Mutating a minibinder against a Bacteroides four helix bundle protein

The target is a four helix bundle protein from Bacteroides, or possibly one domain of it: MAAHSFEDLVVWQKAHQYVITVYIMTKQYPKEEMFGLVNQLRRAAASITANIAEGFVRTGNREKLRFYNISQGSLEETKNFLILSKDLGYISSSVKDDLYAQASVIGKMLNAYCRELSKTI

The starting design is a 70-residue minibinder: MSIEQDLIDFAMQLMELYAPENIADMSDDELRDFVIDFFEENGFADLLEENPEEILSRFFKIADEYRKAR

The site takes in the target's N-terminal region up to K14 and a helical stretch near its C-terminus, from V105 onward. On binder helix 1, L7, F10 and L14 cover a largely hydrophobic patch formed by target V10, V11, V105, M109, A112 and Y113, while Q13 meets the target backbone. On binder helix 3, E41 and N42 face the charged target residues R115, E116 and K119.

All structures and outcomes here come from comparing computed models, not from measurements. Each round mutates the best design so far, called the reference. Residues belong to the binder unless identified as the target's.

What does E16Q/E41D do to the starting design? Predicted affinity is essentially unchanged, and the reference stays. The shorter D41 keeps both the salt bridge to target K119 and the backbone hydrogen bond to target R115. It no longer sits close to the like charge of target E116, but no net benefit shows. Q16 only grazes target M1.

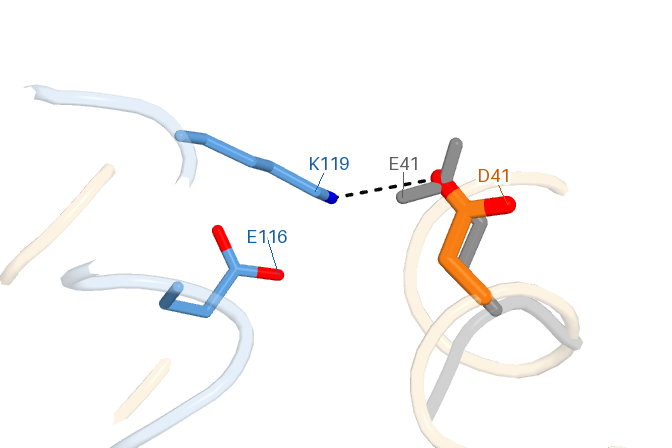
E41D beside target E116 and K119, with the old side chain in gray, the new one in orange and target residues in blue. Here and below, any dashes link polar atoms that lie close in one sampled model; the text counts only contacts that most of the models share.

How does D37K/Y66R/K68R fare? It ranks about level with the reference and is not kept. These positions in helices 3 and 5 have no lasting contact with the target before or after, which probably explains why even a charge reversal matters little.

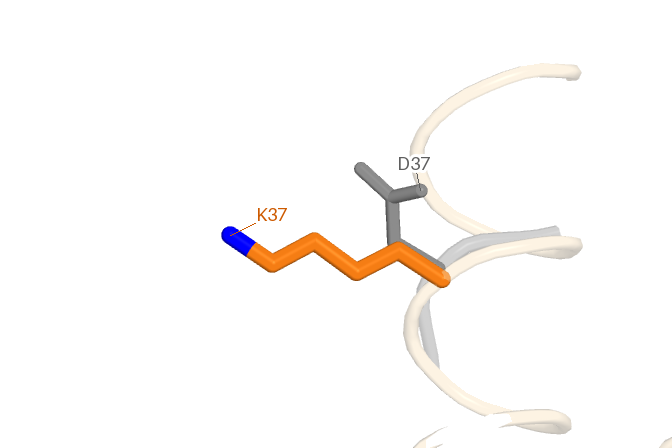
D37K, with no target residue near enough to be drawn.

What happens with Y18F/L47D? Predicted affinity falls. Without its hydroxyl, the ring at 18 still lies against target E116 but trades target T120 for L117. D47 in helix 4 gains a salt bridge to target K108. These contacts do not explain the decline, though replacing a leucine with a charge may disturb the binder's own packing.

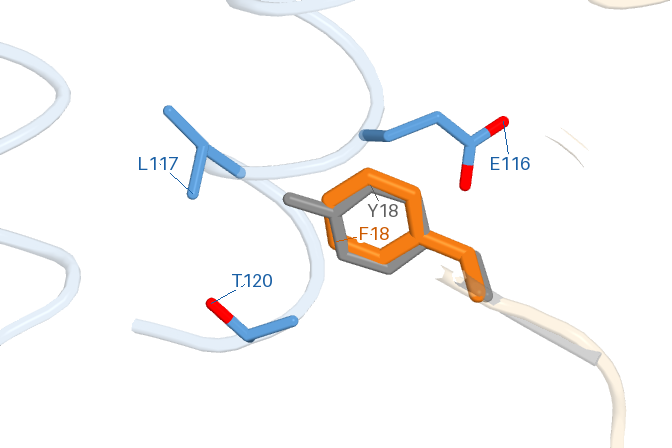
Y18F with target E116, L117 and T120.

What is the effect of I3A/F10R? The pair is computed to be strongly unfavorable, and the binder can no longer be placed reliably. I3 only brushes target V105 in the reference, whereas F10 nestles among target V10, V11, M109, A112 and Y113. Putting a charge into that hydrophobic patch is the likelier cause, although the mutations are not separated.

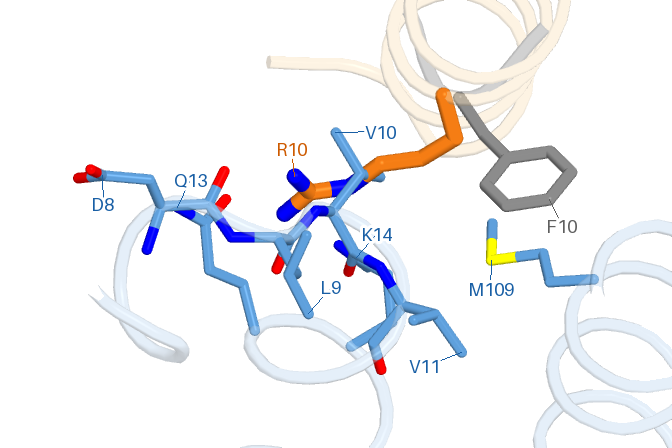
F10R laid onto the earlier design's pose, near target V10, V11, K14 and M109.

Where does L7Y/Q13L/L17T rank? Far worse, with no dependable binding pose. In the reference, L7 rests on target V105 and M109, Q13 hydrogen-bonds to the backbone of target D8 and V10, and L17 touches target M1 and Y113. Extra bulk at 7, loss of the amide at 13 and a smaller, more polar residue at 17 could each contribute.

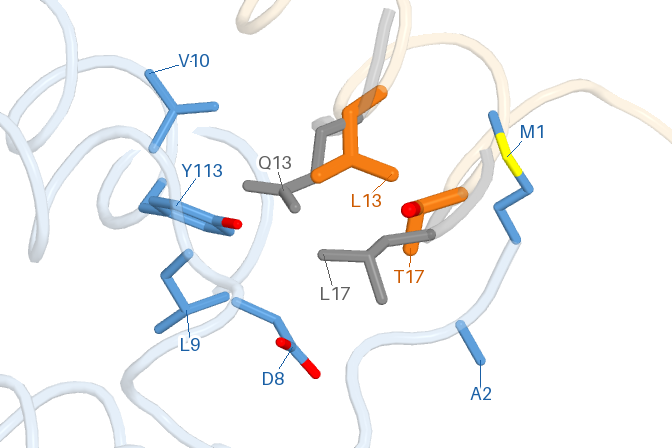
Q13L and L17T near target M1, D8, L9, V10 and Y113.

How does the design respond to D6N/F10V/L14V? Predicted affinity falls sharply, and the modelled placement becomes uncertain. Asparagine lacks the charge that pairs D6 with target K14. The valines shrink both F10 and L14, the latter normally lying across target A112, Y113 and E116, and may be too short to cover the patch.

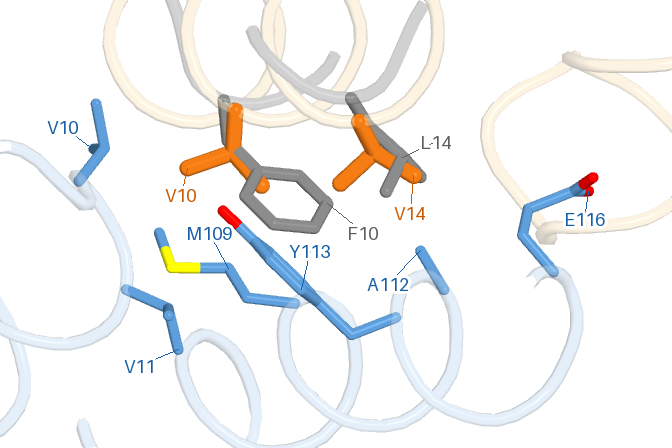
F10V and L14V facing target V10, V11, M109, A112, Y113 and E116.

What does N42M do on its own? Predicted affinity is much lower. Both side chains touch target A112, but methionine loses the hydrogen bonds that asparagine makes to target R115 and E116, and nearby F38 also loses contact with target E116. This charged part of the site appears to need a compact polar partner.

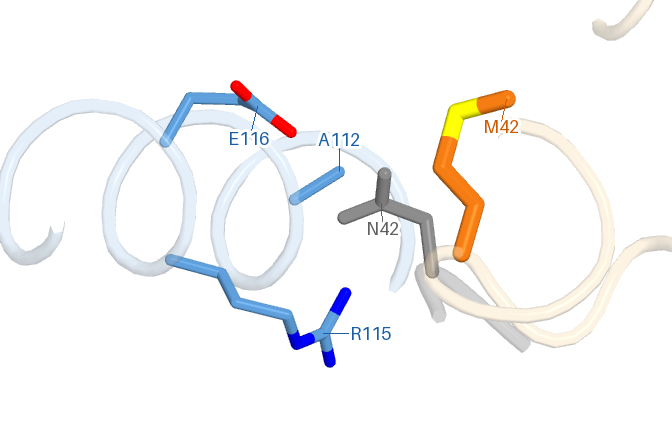
N42M with target A112, R115 and E116.

What comes of L17I/E65K? Predicted affinity rises, and this variant becomes the reference. I17 keeps contact with target Y113 and lets go of target M1, which K65 now just grazes. Next door, Y18 gains packing against target Y113 and L117. The differently branched isoleucine may help seat this end of helix 1, but neither mutation is tested alone.

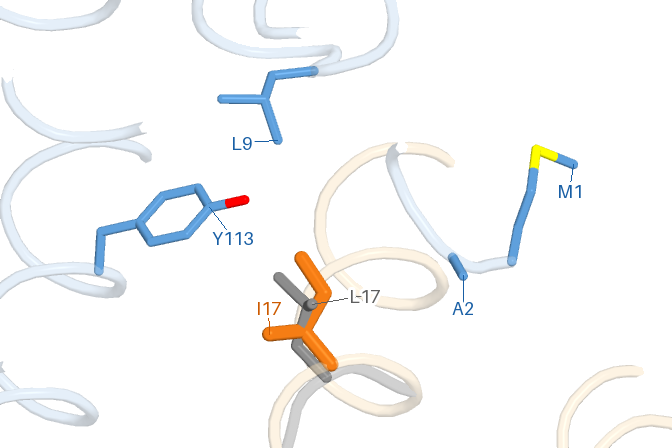
L17I among target M1, A2, L9 and Y113.

How does Y18L compare with this reference? It ranks better and is carried forward. Tyrosine contacts target Y113, E116 and L117, while leucine retains only target E116, and L14 loses its own contact with that residue. The contacts therefore do not account for the gain. Leucine may simply fit more easily here or favor the helix.

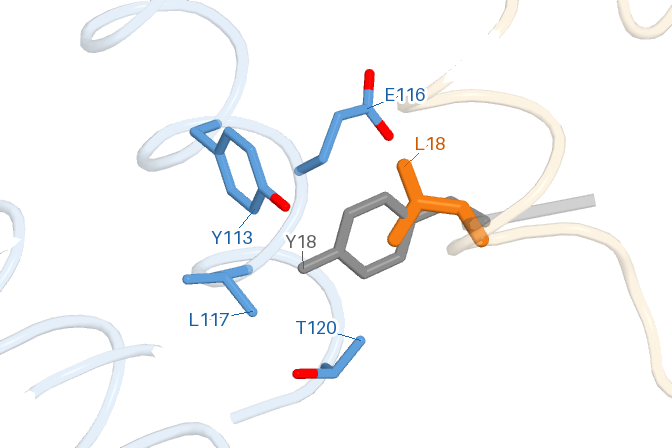
Y18L with target Y113, E116, L117 and T120.

What follows from F10A/Q13N? The combination is computed to be highly unfavorable. N13 preserves the hydrogen bonds to the backbone of target D8 and V10 and adds one to target Y113. A10 reaches target V10 and M109 but loses target V11, A112 and Y113. The missing ring is a plausible cause, though a cost from shortening Q13 cannot be excluded.

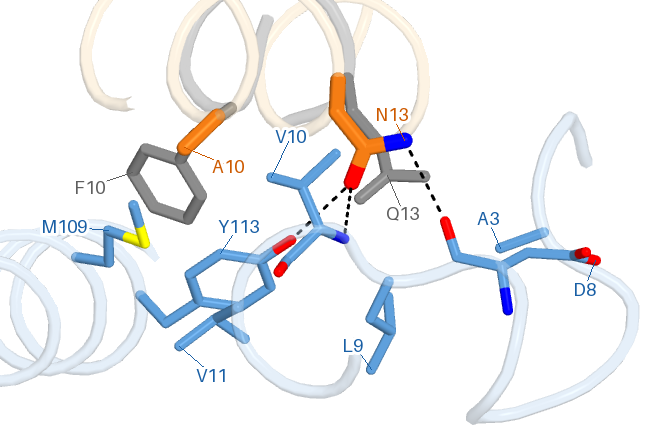
Q13N and F10A near target D8, L9, V10, V11, M109 and Y113.

What about Q13M alone? Predicted affinity falls steeply. Methionine is similar in length to glutamine and lies against target D8 and L9, but the hydrogen bonds to the target backbone are gone. Backbone groups covered by a binder generally need a polar partner to replace water, so filling the space is apparently not enough.

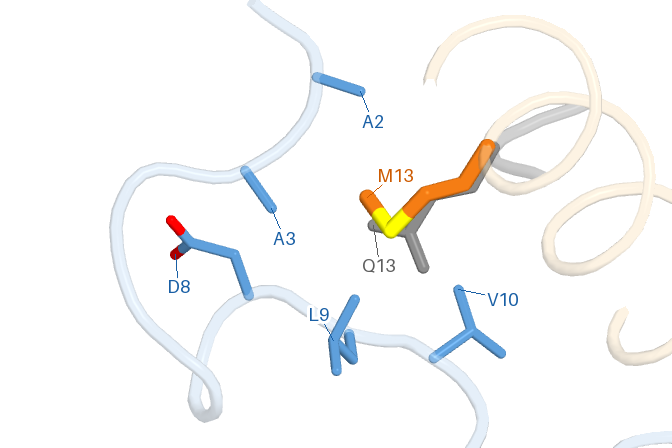
Q13M beside target D8, L9 and V10.

And Q13W, at the same position? This variant ranks far worse than the reference. Tryptophan touches target L9 and Y113 without making glutamine's backbone hydrogen bonds. F10 also loses target A112 and Y113, suggesting that the bulky ring disturbs the packing one helical turn away.

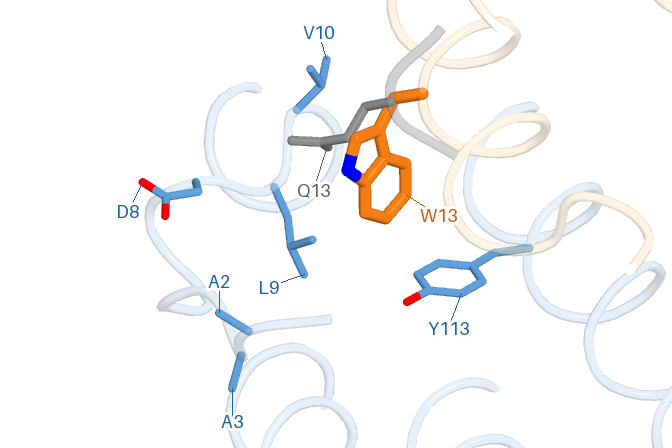
Q13W beside target D8, L9, V10 and Y113.

How does D6Y/D9E/E16V turn out? Its predicted affinity is much lower. Y6 still leans on target K14 but cannot form the salt bridge. Position 9 only skims target V10 either way, and V16 exchanges contact with target A2 for a faint touch on target M1. The lost charge pair is one reasonable explanation, though all three mutations may share the cost.

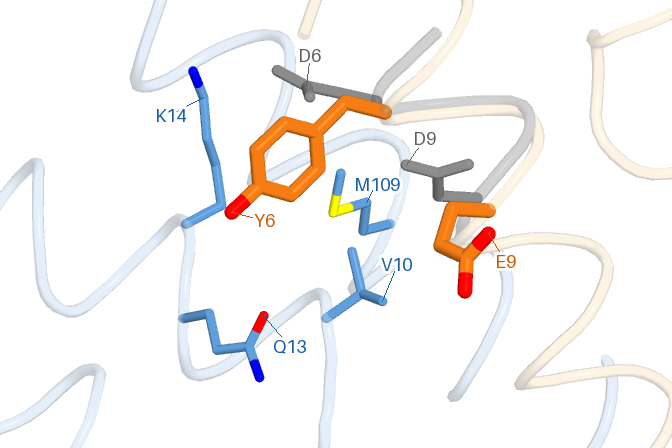
D6Y and D9E near target V10, Q13, K14 and M109.

What does I3D/M15L/Y66R bring? Predicted affinity is higher, and all three mutations enter the reference. D3 maintains the contact with target V105 and joins D6 in pairing with target K14. L15 and R66 make no persistent target contact. Elsewhere, L14 regains target E116 and L18 regains target Y113 and L117, while E41 loses its backbone hydrogen bond to target R115. The added salt bridge may help, but its effect is not isolated.

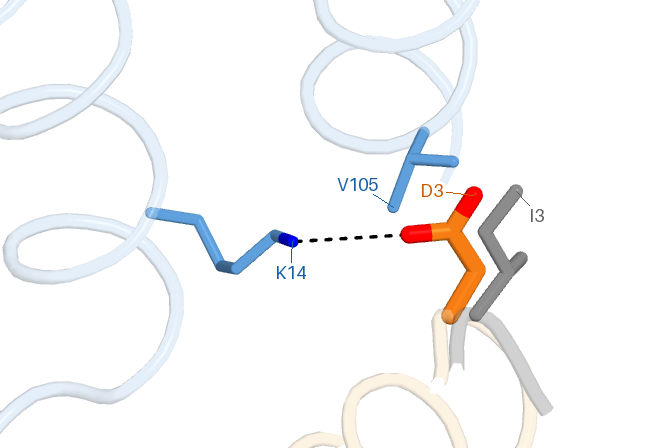
I3D with target K14 and V105.

Where does F10R/I17Y/L18F leave the design? It ranks far worse, and no trustworthy pose emerges. Arginine again replaces the ring that covers the hydrophobic patch, while larger aromatics at 17 and 18 might crowd target Y113. Both variants carrying F10R lose their placement, which casts suspicion on that mutation without testing it alone.

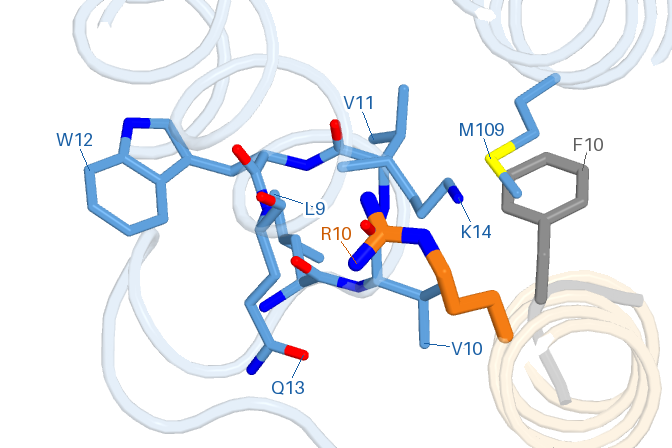
F10R overlaid on the earlier design's pose, near target V10, V11, W12, K14 and M109.

What results from D3I/D6H/F10H? Predicted affinity falls by a wide margin. I3 and H6 still touch target V105 and K14, respectively, but the salt bridges to that lysine disappear. H10 gains a hydrogen bond to the backbone of target M109 while losing target A112 and Y113. The new bond seems unable to offset the lost charge pairing and hydrophobic coverage.

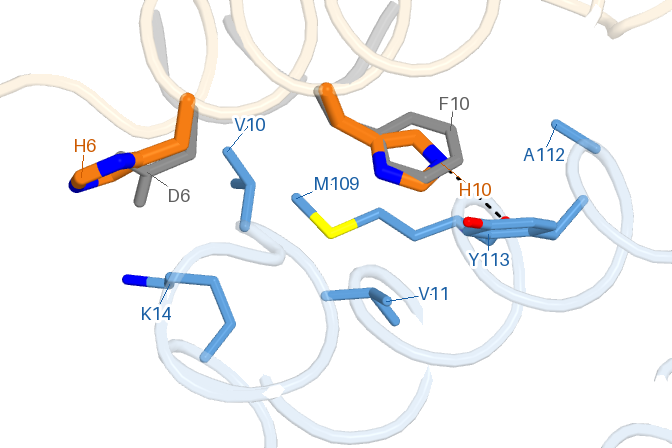
F10H and D6H with target V10, V11, K14, M109, A112 and Y113.

How does Q13L behave by itself? It is computed to be very unfavorable, leaving the binder without a reliable pose. A leucine side chain cannot hydrogen-bond to the backbone of target D8 and V10. Together with the methionine and tryptophan results, this points to the amide as the feature that matters.

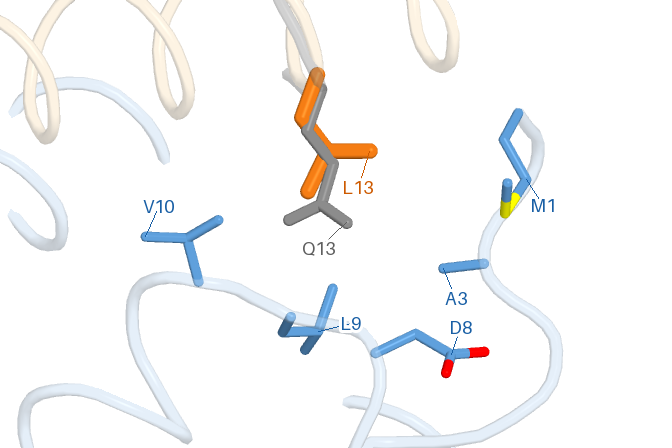
Q13L near target M1, A3, D8, L9 and V10.

What happens with L14F/I17W? Predicted affinity is far lower. F14 touches the same target residues as leucine, A112, Y113 and E116, and W17 rests on target Y113, which I17 only brushes in the reference. The losses lie elsewhere: D3 loses its salt bridge to target K14, F10 leaves target V11, and E16 leaves target A2. The larger rings may shift helix 1 out of position.

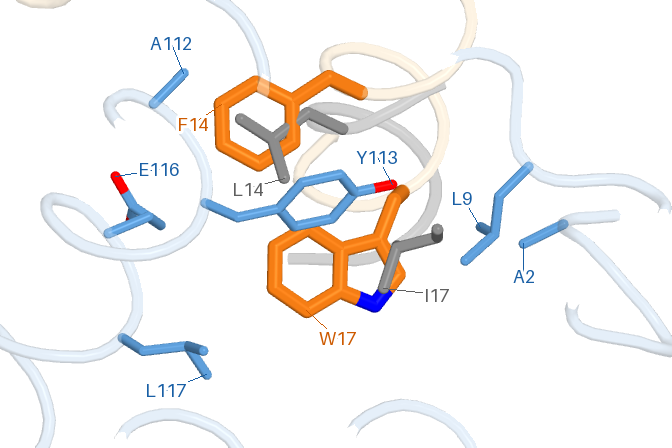
L14F and I17W near target L9, A112, Y113, E116 and L117.

The best design overall carries I3D/M15L/L17I/Y18L/E65K/Y66R. It ranks far better than the start, and its interface is predicted with confidence.

Its sequence is: MSDEQDLIDFAMQLLEILAPENIADMSDDELRDFVIDFFEENGFADLLEENPEEILSRFFKIADKRRKAR

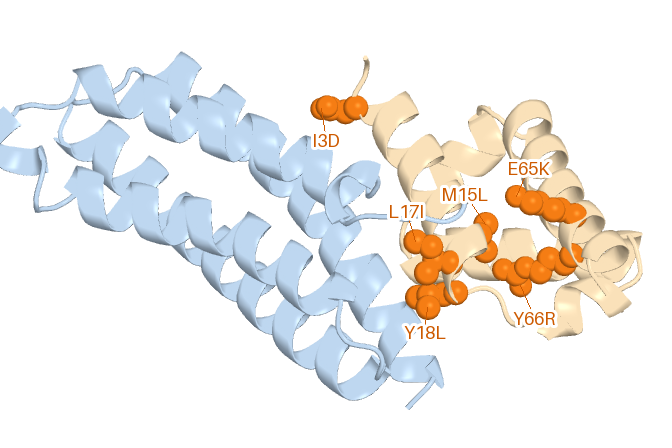
The whole final complex, with the target in pale blue, the binder in pale orange and side chains that differ from the start as orange spheres.

Against this target, the predictions favor a helix with a hydrophobic center and well-placed polar groups around it. The clearest preferences are for amides: Q13 bonding to the backbone of target D8 and V10, and N42, on helix 3, bonding to target R115 and E116. Hydrophobic replacement of either is enough to lower predicted affinity sharply. In the center, the favored design keeps F10 over target V10, V11, M109, A112 and Y113, flanked by L7 and L14, although these positions are only tested in combinations.

At the edges, the predictions prefer leucine to tyrosine at 18. With less certainty, they favor isoleucine at 17 and acidic residues at 3 and 6 beside target K14. They argue against a small, polar or charged residue at 10, bulky aromatics at 14 and 17, and giving up the salt bridges to target K14 or the amide hydrogen bonds in exchange for more hydrophobic surface.